The site on the oxidoreductase YdbC, from the Terrabacteria group, poses a problem of mixed chemistry. Aliphatic side chains lie among loops with exposed backbone groups, and charged residues sit nearby. A binder has to cover the nonpolar surface while leaving the polar groups with partners, either its own atoms or water.

The target sequence is: MLQLHRIDPDYTIEEQVGVLADMQKEGKIRHIGLSQVTVDQLKEAQKIAPIASVQNRYNLIDRADEEVLKYAEENNIAFIPWFPLATGELTNDSQQSLVKIAKAHNAAPAQIALAWLLQKSDVILPIPGTSSIDHLKSNIAAGEITLSAEEIETLDNI

The starting design, a three-helix minibinder of 70 residues, is: NNYARYYKLGLYIAIMLKIKNGSRTERHYEIMVERKEELEDYVNQEPEEIKEEIKEGLAEFKRVIEERNQ

Computed backbone of the complex, before any changes:
Amino acid sequence: MLQLHRIDPDYTIEEQVGVLADMQKEGKIRHIGLSQVTVDQLKEAQKIAPIASVQNRYNLIDRADEEVLKYAEENNIAFIPWFPLATGELTNDSQQSLVKIAKAHNAAPAQIALAWLLQKSDVILPIPGTSSIDHLKSNIAAGEITLSAEEIETLDNI
Amino acid sequence: NNYARYYKLGLYIAIMLKIKNGSRTERHYEIMVERKEELEDYVNQEPEEIKEEIKEGLAEFKRVIEERNQ
């Protein structure tokens, strides 16, 4: 069982991760995951227990935690992007760029956002939740989209 | 409760995306197996159309797991 834990700033990393490590030792959880952590916090946590995943906000418009993604790549830690399909928050120019790429692939803009995340890194595990079978199927189909280097460059610069 | 359902369907999508895109790392494979286990307890709560989709996808992932373990 994977446990995702959002770090509470009122407690030390040692206190919070120590509880998770005890639960893992007791067999209550199998893998430990953390949410909204910095590289320094992640390194500190790793001194206490193996960390299997990190879940931070990351999408086309919010890449503040790019260094956490890079660290996760280097350390074989799964990266789970929060809010991966934030396409509705794009500027008009960025949305036009996204829509143009989507039309070229006969796909929805959300599918292009997913394809970009998947091509960004092998460690990314997007969890694009939905309540509809149609969105379920369209999100899965995004896994078959291959973006060109030019398309990736365009999306990287949004 | 709709939030929990929303998240569980997201887990299924994550598994299917990694099957289609190909997982290259052992860590992600381990996490995907754990995600499958979480879904198997939940799937019977879904409407029939979604339940059938999930069961078919999880059977495909089971084949992927078995081929990997050869």

Every structure here is computed, and every outcome is inferred from those models without any measurement. Each mutant is compared with the parent, meaning the best design so far, and its mutations are carried forward only if it replaces that parent. Mutations always refer to the binder.

## I13L

I13L leaves the design a weaker binder in the prediction. In helix 1, the binder's I13 nestles among target P128, L136, N139 and I140, whereas the leucine mutant cannot be placed reliably. Leucine has the same size and a similar hydrophobicity, so the position of the branch probably matters.

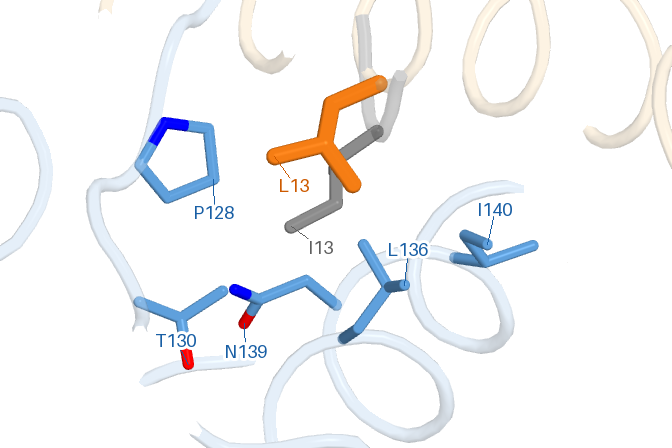
I13L is shown with the old side chain in gray, the new one in orange, and target P128, T130, L136, N139 and I140 in blue. Dashes in these pictures mark polar contacts in a single prediction; the text follows the consensus of the predictions, so the two can differ.

## E49W

Against the parent, the computed outcome for E49W is a wash. Glutamate and tryptophan at this helix 3 position both lean on target I133, and the larger ring finds no further partner. Elsewhere, binder R5 loses its hydrogen bond to the backbone of target S131.

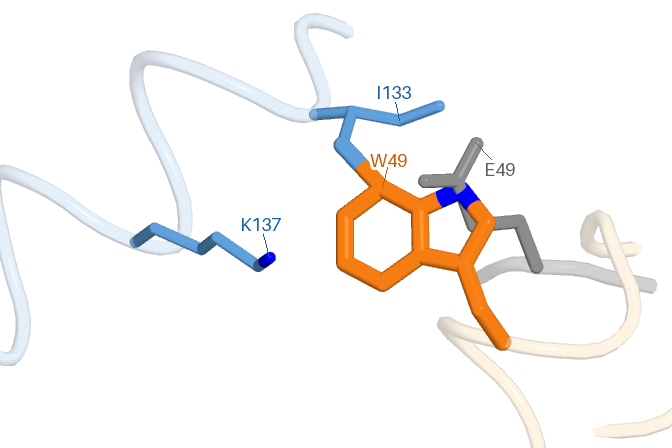
E49W is shown beside target I133 and K137.

## G10Y and N21H

The likely effect of G10Y with N21H is weaker predicted binding. In helix 1, binder G10 grazes target I127, P128 and G129, while binder N21 brushes target L118 and G143. The mutant has no dependable binding mode. Tyrosine may crowd the target loop, but the histidine could also be responsible.

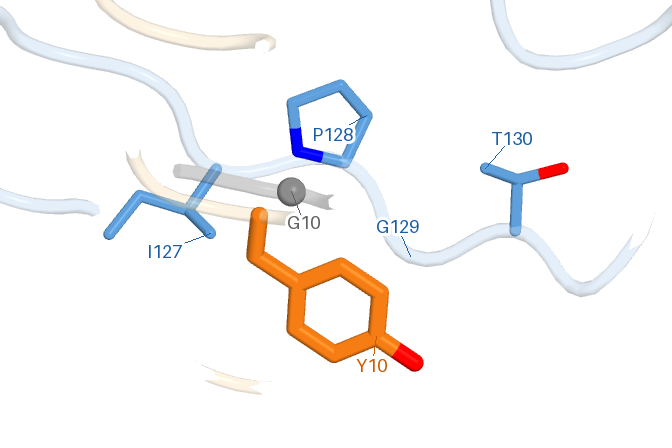
G10Y is shown with target I127, P128, G129 and T130.

## R5S and M16I

The R5S and M16I mutant is expected to be less able to bind. In the parent's helix 1, R5 hydrogen-bonds to the backbone of target S131 and M16 lies against target I140. Both replacements have less reach, which might cost these contacts, but the mutant's placement is too uncertain to tell.

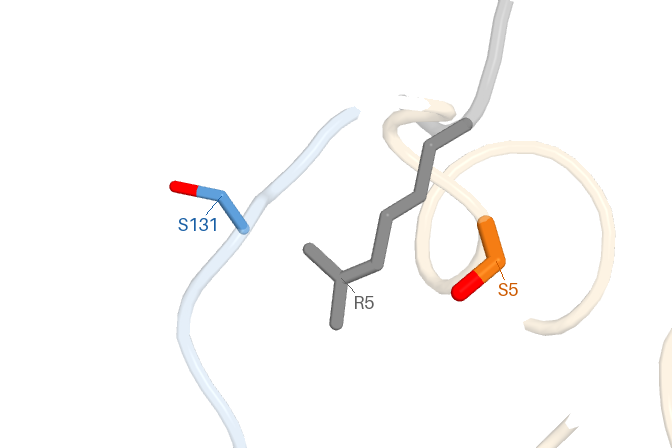
R5S is shown next to target S131.

## I13F

I13F makes for a weaker predicted binder. The isoleucine's fit against target P128, L136, N139 and I140 gives way to an unresolved complex. An aromatic ring presumably has the wrong shape here, as leucine does, despite being hydrophobic.

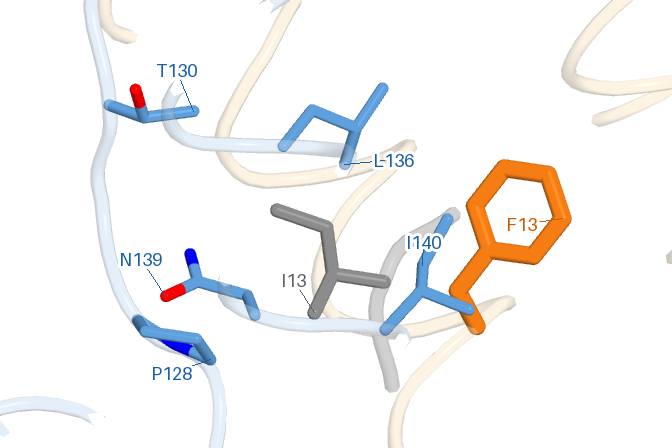
I13F is shown among target P128, T130, L136, N139 and I140.

## L17F and E37R

The modelled outcome for L17F with E37R is a loss relative to the parent. Binder L17, in helix 1, sits against target L114, L118, P128 and I140, while binder E37, in helix 2, has no consistent partner. No trustworthy complex emerges for the mutant. Crowding by phenylalanine is plausible, though neither mutation is tested alone.

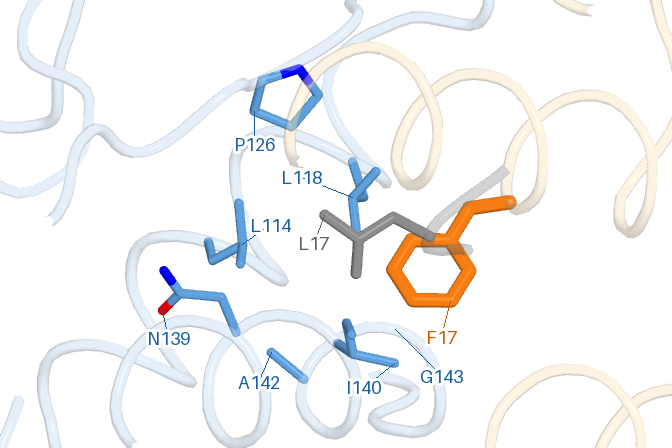
L17F is shown near target L114, L118, P126 and I140.

## L11Q

With L11Q, binding is predicted to get much stronger, and this mutant becomes the parent. The helix 1 leucine rests on target I127, which glutamine only skims, and binder L9 also eases away from target L136. These lighter contacts do not explain the gain. Perhaps a polar residue better suits a partly exposed position.

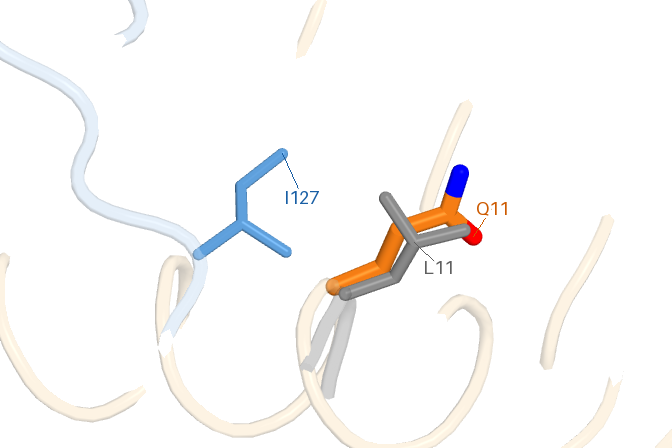
L11Q is shown beside target I127.

## L9T

L9T is expected to leave the design far less able to bind. The parent's L9, in helix 1, makes only glancing contact with target T130, S131 and L136, yet the mutant cannot be positioned with confidence. Threonine's lower helix propensity may matter more than those contacts.

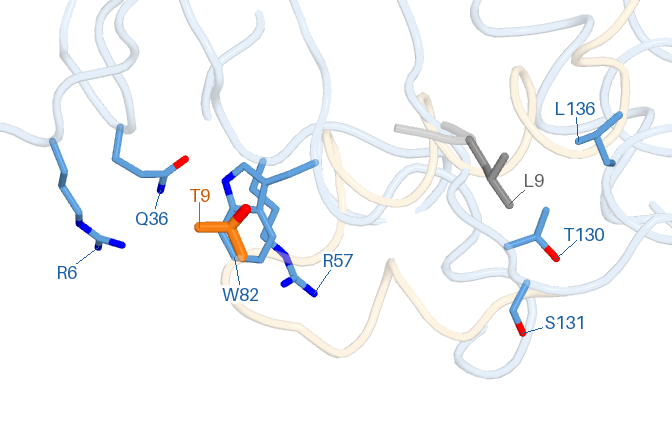
L9T is laid onto the parent's pose, with target T130, S131 and L136 among the residues drawn.

## L9P

L9P leaves a much weaker binder in the model. The same light contacts are at stake, and again the binding mode is undefined. Proline lacks the amide hydrogen that a helix needs, so both mutations at this position fit the idea that leucine supports helix 1.

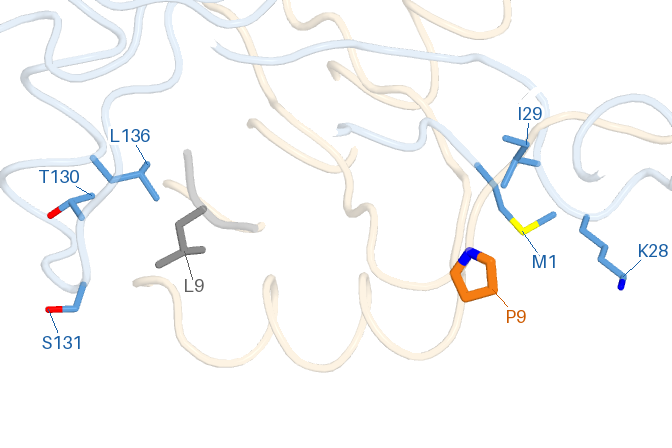
L9P is overlaid on the parent's pose in a view that includes target T130, S131 and L136.

## R5A and Y7E

For R5A with Y7E, the computed outcome is a large loss. In the parent's helix 1, R5 touches target S131 and Y7 covers target I127, but the mutant's contacts cannot be read reliably. A carboxylate would be a poor cover for isoleucine, although trimming the arginine may contribute too.

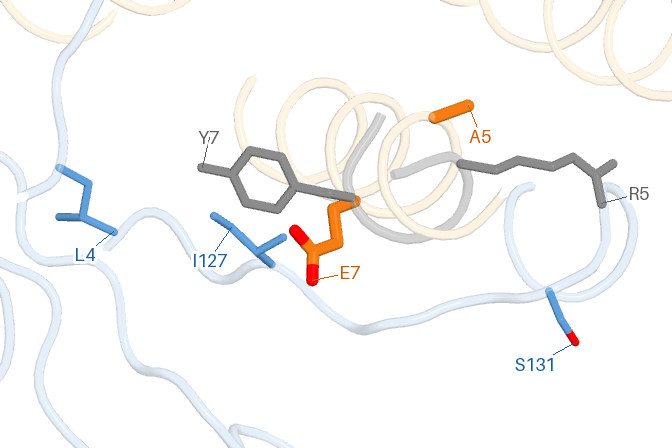
Y7E and R5A are shown with target L4, I127 and S131.

## I13K

The predicted effect of I13K is much weaker binding. Lysine would bring a charge into the largely nonpolar space that isoleucine fills between target P128, L136, N139 and I140. The mutant finds no convincing placement, and the cost of desolvation probably adds to a mismatch in shape.

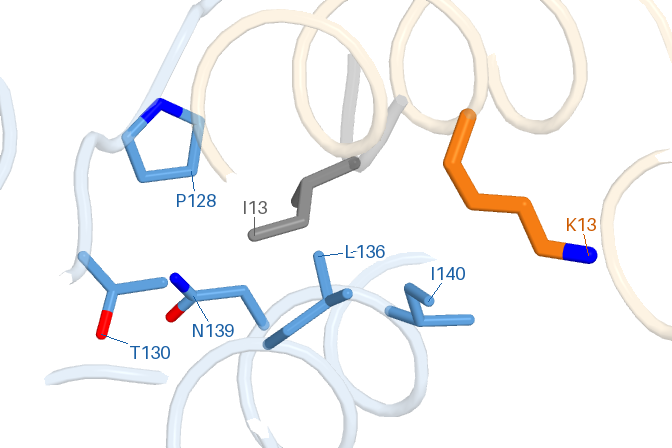
I13K is shown among target P128, T130, L136, N139 and I140.

## H28V

The H28V mutant is predicted to be far better able to bind, and becomes the parent, retaining L11Q. Like histidine, valine at this helix 2 position meets target A78 and V123. Nearby, binder T25 now touches target V123, binder R27 reaches target I77, and binder E34 hydrogen-bonds to target H31. A compact aliphatic group seems to suit this nonpolar patch and let the helix settle.

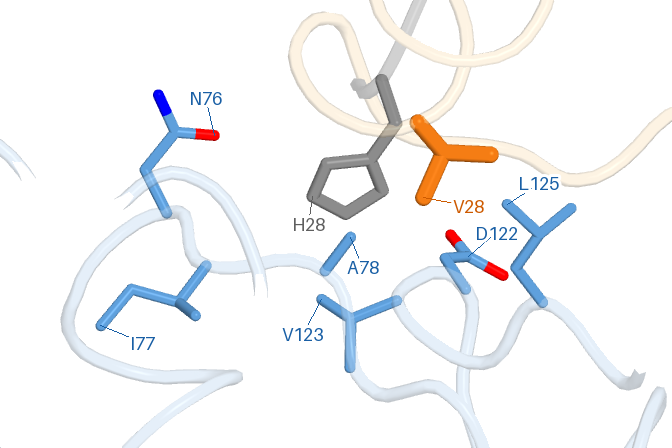
H28V is shown near target I77, A78, D122, V123 and L125.

## G10N and L17H

G10N with L17H leaves a much weaker predicted binder. Where glycine only grazes the loop, asparagine presses on target I127 and P128 and bonds to the G129 backbone. Histidine keeps leucine's contacts with target L118 and I140, trades P128 and A142 for L114, and bonds to the N139 backbone. The new hydrogen bonds may not repay the burial of polar groups, though each mutation's share is unknown.

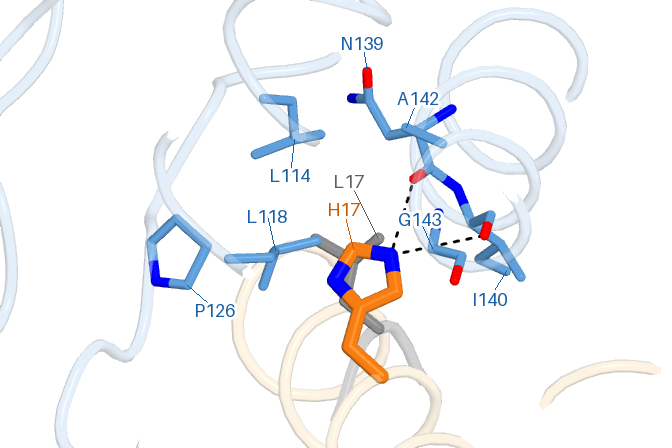
L17H is shown near target L114, L118, N139 and I140.

## G10W and R24N

Compared with the parent, G10W with R24N is a computed loss. Tryptophan spreads over target I127, G129 and T130 and bonds to the T130 backbone, while binder loop residue 24 still only brushes target D122. However, binder Y6 loses target T130 and binder L17 trades target L118 for N139, suggesting that the added bulk shifts helix 1.

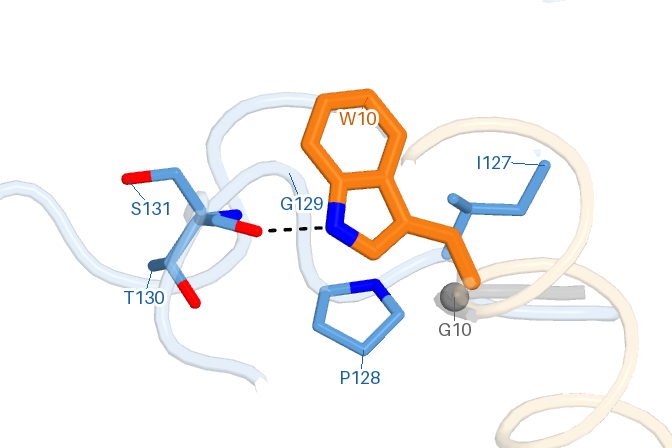
G10W is shown along the target loop from I127 to S131.

## I31D

With I31D, binding is expected to get neither stronger nor weaker. The helix 2 isoleucine touches target A52, whereas aspartate lies against target L125. Among other new contacts, binder E34 forms a salt bridge with target R30, which may offset the loss of nonpolar surface.

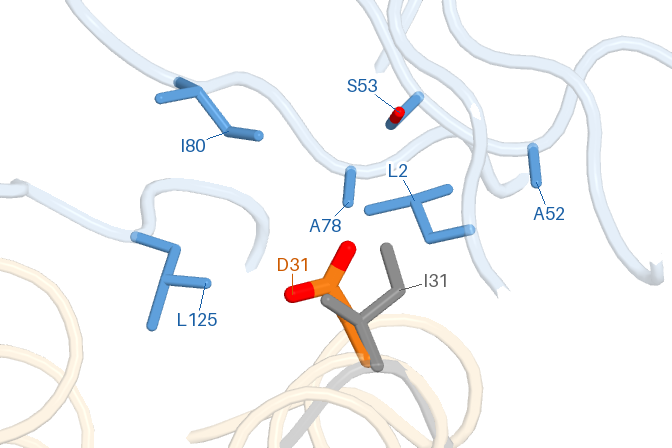
I31D is shown near target A52, S53, I80 and L125.

## R27Y

R27Y is predicted to leave the design far less able to bind. From helix 2, arginine runs along target A52, N76, I77 and A78 and hydrogen-bonds to the N76 backbone. The mutant has no well-defined position on the target, perhaps because a rigid ring cannot follow that path.

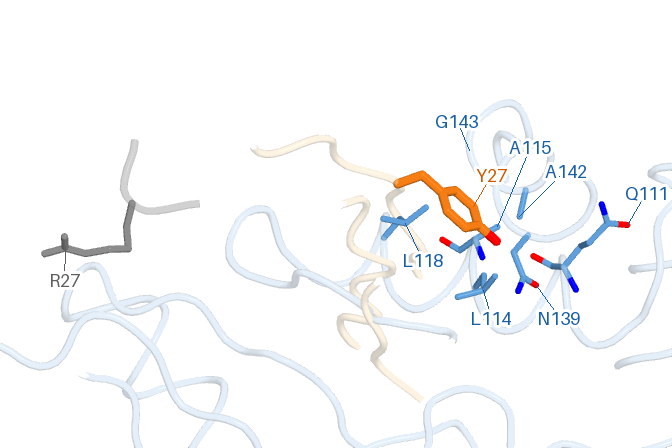
R27Y is laid onto the parent's pose, with target L114, L118, N139 and A142 among the residues drawn.

## G10S and T25I

G10S with T25I gives a much weaker binder in the prediction. Serine meets target I127 more firmly than glycine does, and isoleucine in the binder's loop keeps threonine's contacts with target D122 and V123. Binder V28 loses target A78, and the hydrogen bond from binder S23 moves to the backbone of target D122. Either added bulk could disturb the fit.

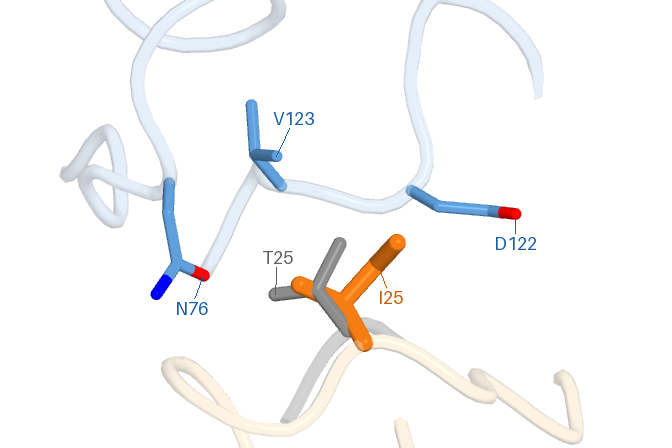
T25I is shown with target N76, D122 and V123.

## R24Y and R35Y

The computed outcome for R24Y with R35Y is a gain, and both mutations pass into the parent. Binder residue 24 stays in marginal contact with target D122. In helix 2, where R35 only skims target L2, the new tyrosine lies across target L125 and I127. Binder N21 also gains contact with target L118 and a backbone hydrogen bond to target G143. Aromatic cover for the aliphatic patch is an attractive explanation, but neither mutation is isolated.

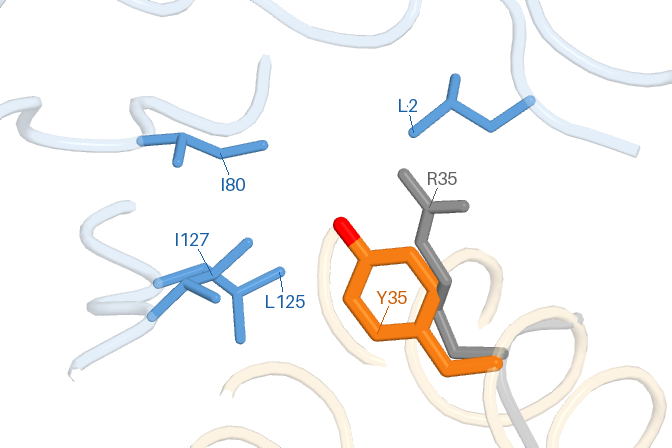
R35Y is shown with target L2, I80, L125 and I127.

## R27S

The expected effect of R27S is that binding stays about the same, so the parent stands. Serine gives up arginine's contacts with target A52 and I77, but keeps the hydrogen bond to the target N76 backbone and adds one to its side chain. That polar anchoring may matter more than length or charge.

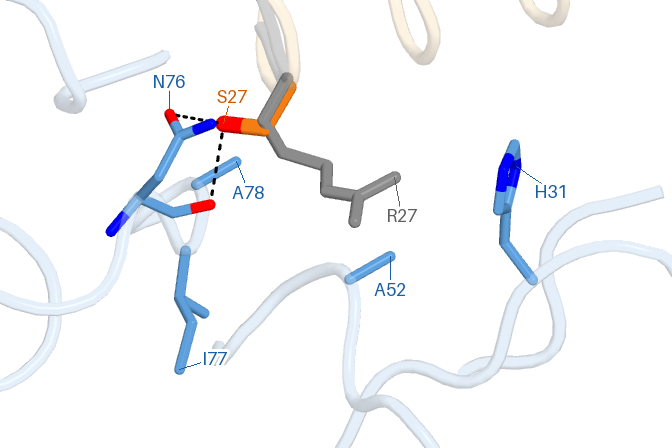
R27S is shown near target A52, N76, I77 and A78.

## What the target asks of a binder

The best design overall carries L11Q, R24Y, H28V and R35Y. It has a confidently modelled interface and is predicted to bind far better than the starting design.

Its sequence is: NNYARYYKLGQYIAIMLKIKNGSYTERVYEIMVEYKEELEDYVNQEPEEIKEEIKEGLAEFKRVIEERNQ

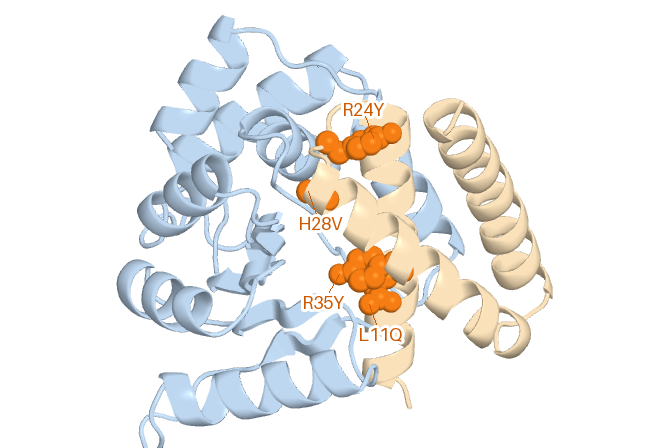
The final complex is shown with the target in pale blue, the binder in pale orange, and the side chains that differ from the start as orange spheres.

The predictions favor an aliphatic core on helix 1, with binder I13 against target P128, L136 and I140, and binder L17 against target L114, L118 and I140. Binder Y7, Y12 and M16 extend that cover, and binder K20 pairs with target E144. Glutamine is preferred to leucine at binder position 11, and helix-friendly leucine is preferred at 9. Glycine looks safest at 10, although every replacement there comes with a second mutation.

On helix 2, they favor a small nonpolar residue at 28 for target A78 and V123, and arginine or serine at 27 to hydrogen-bond with target N76. Tyrosines at binder positions 24 and 35 are favored as a pair, with the latter covering target L125 and I127. Binder E34 ties down the backbone of target M1 and L2, while binder positions 31 and 49 each tolerate a very different side chain.

The models argue against reshaping or charging binder I13, putting poor helix formers at 9, or placing tyrosine at 27. Less directly, the paired mutations warn against rings at 17 and an acid at 7. Extra contacts alone are no guarantee of better predicted binding.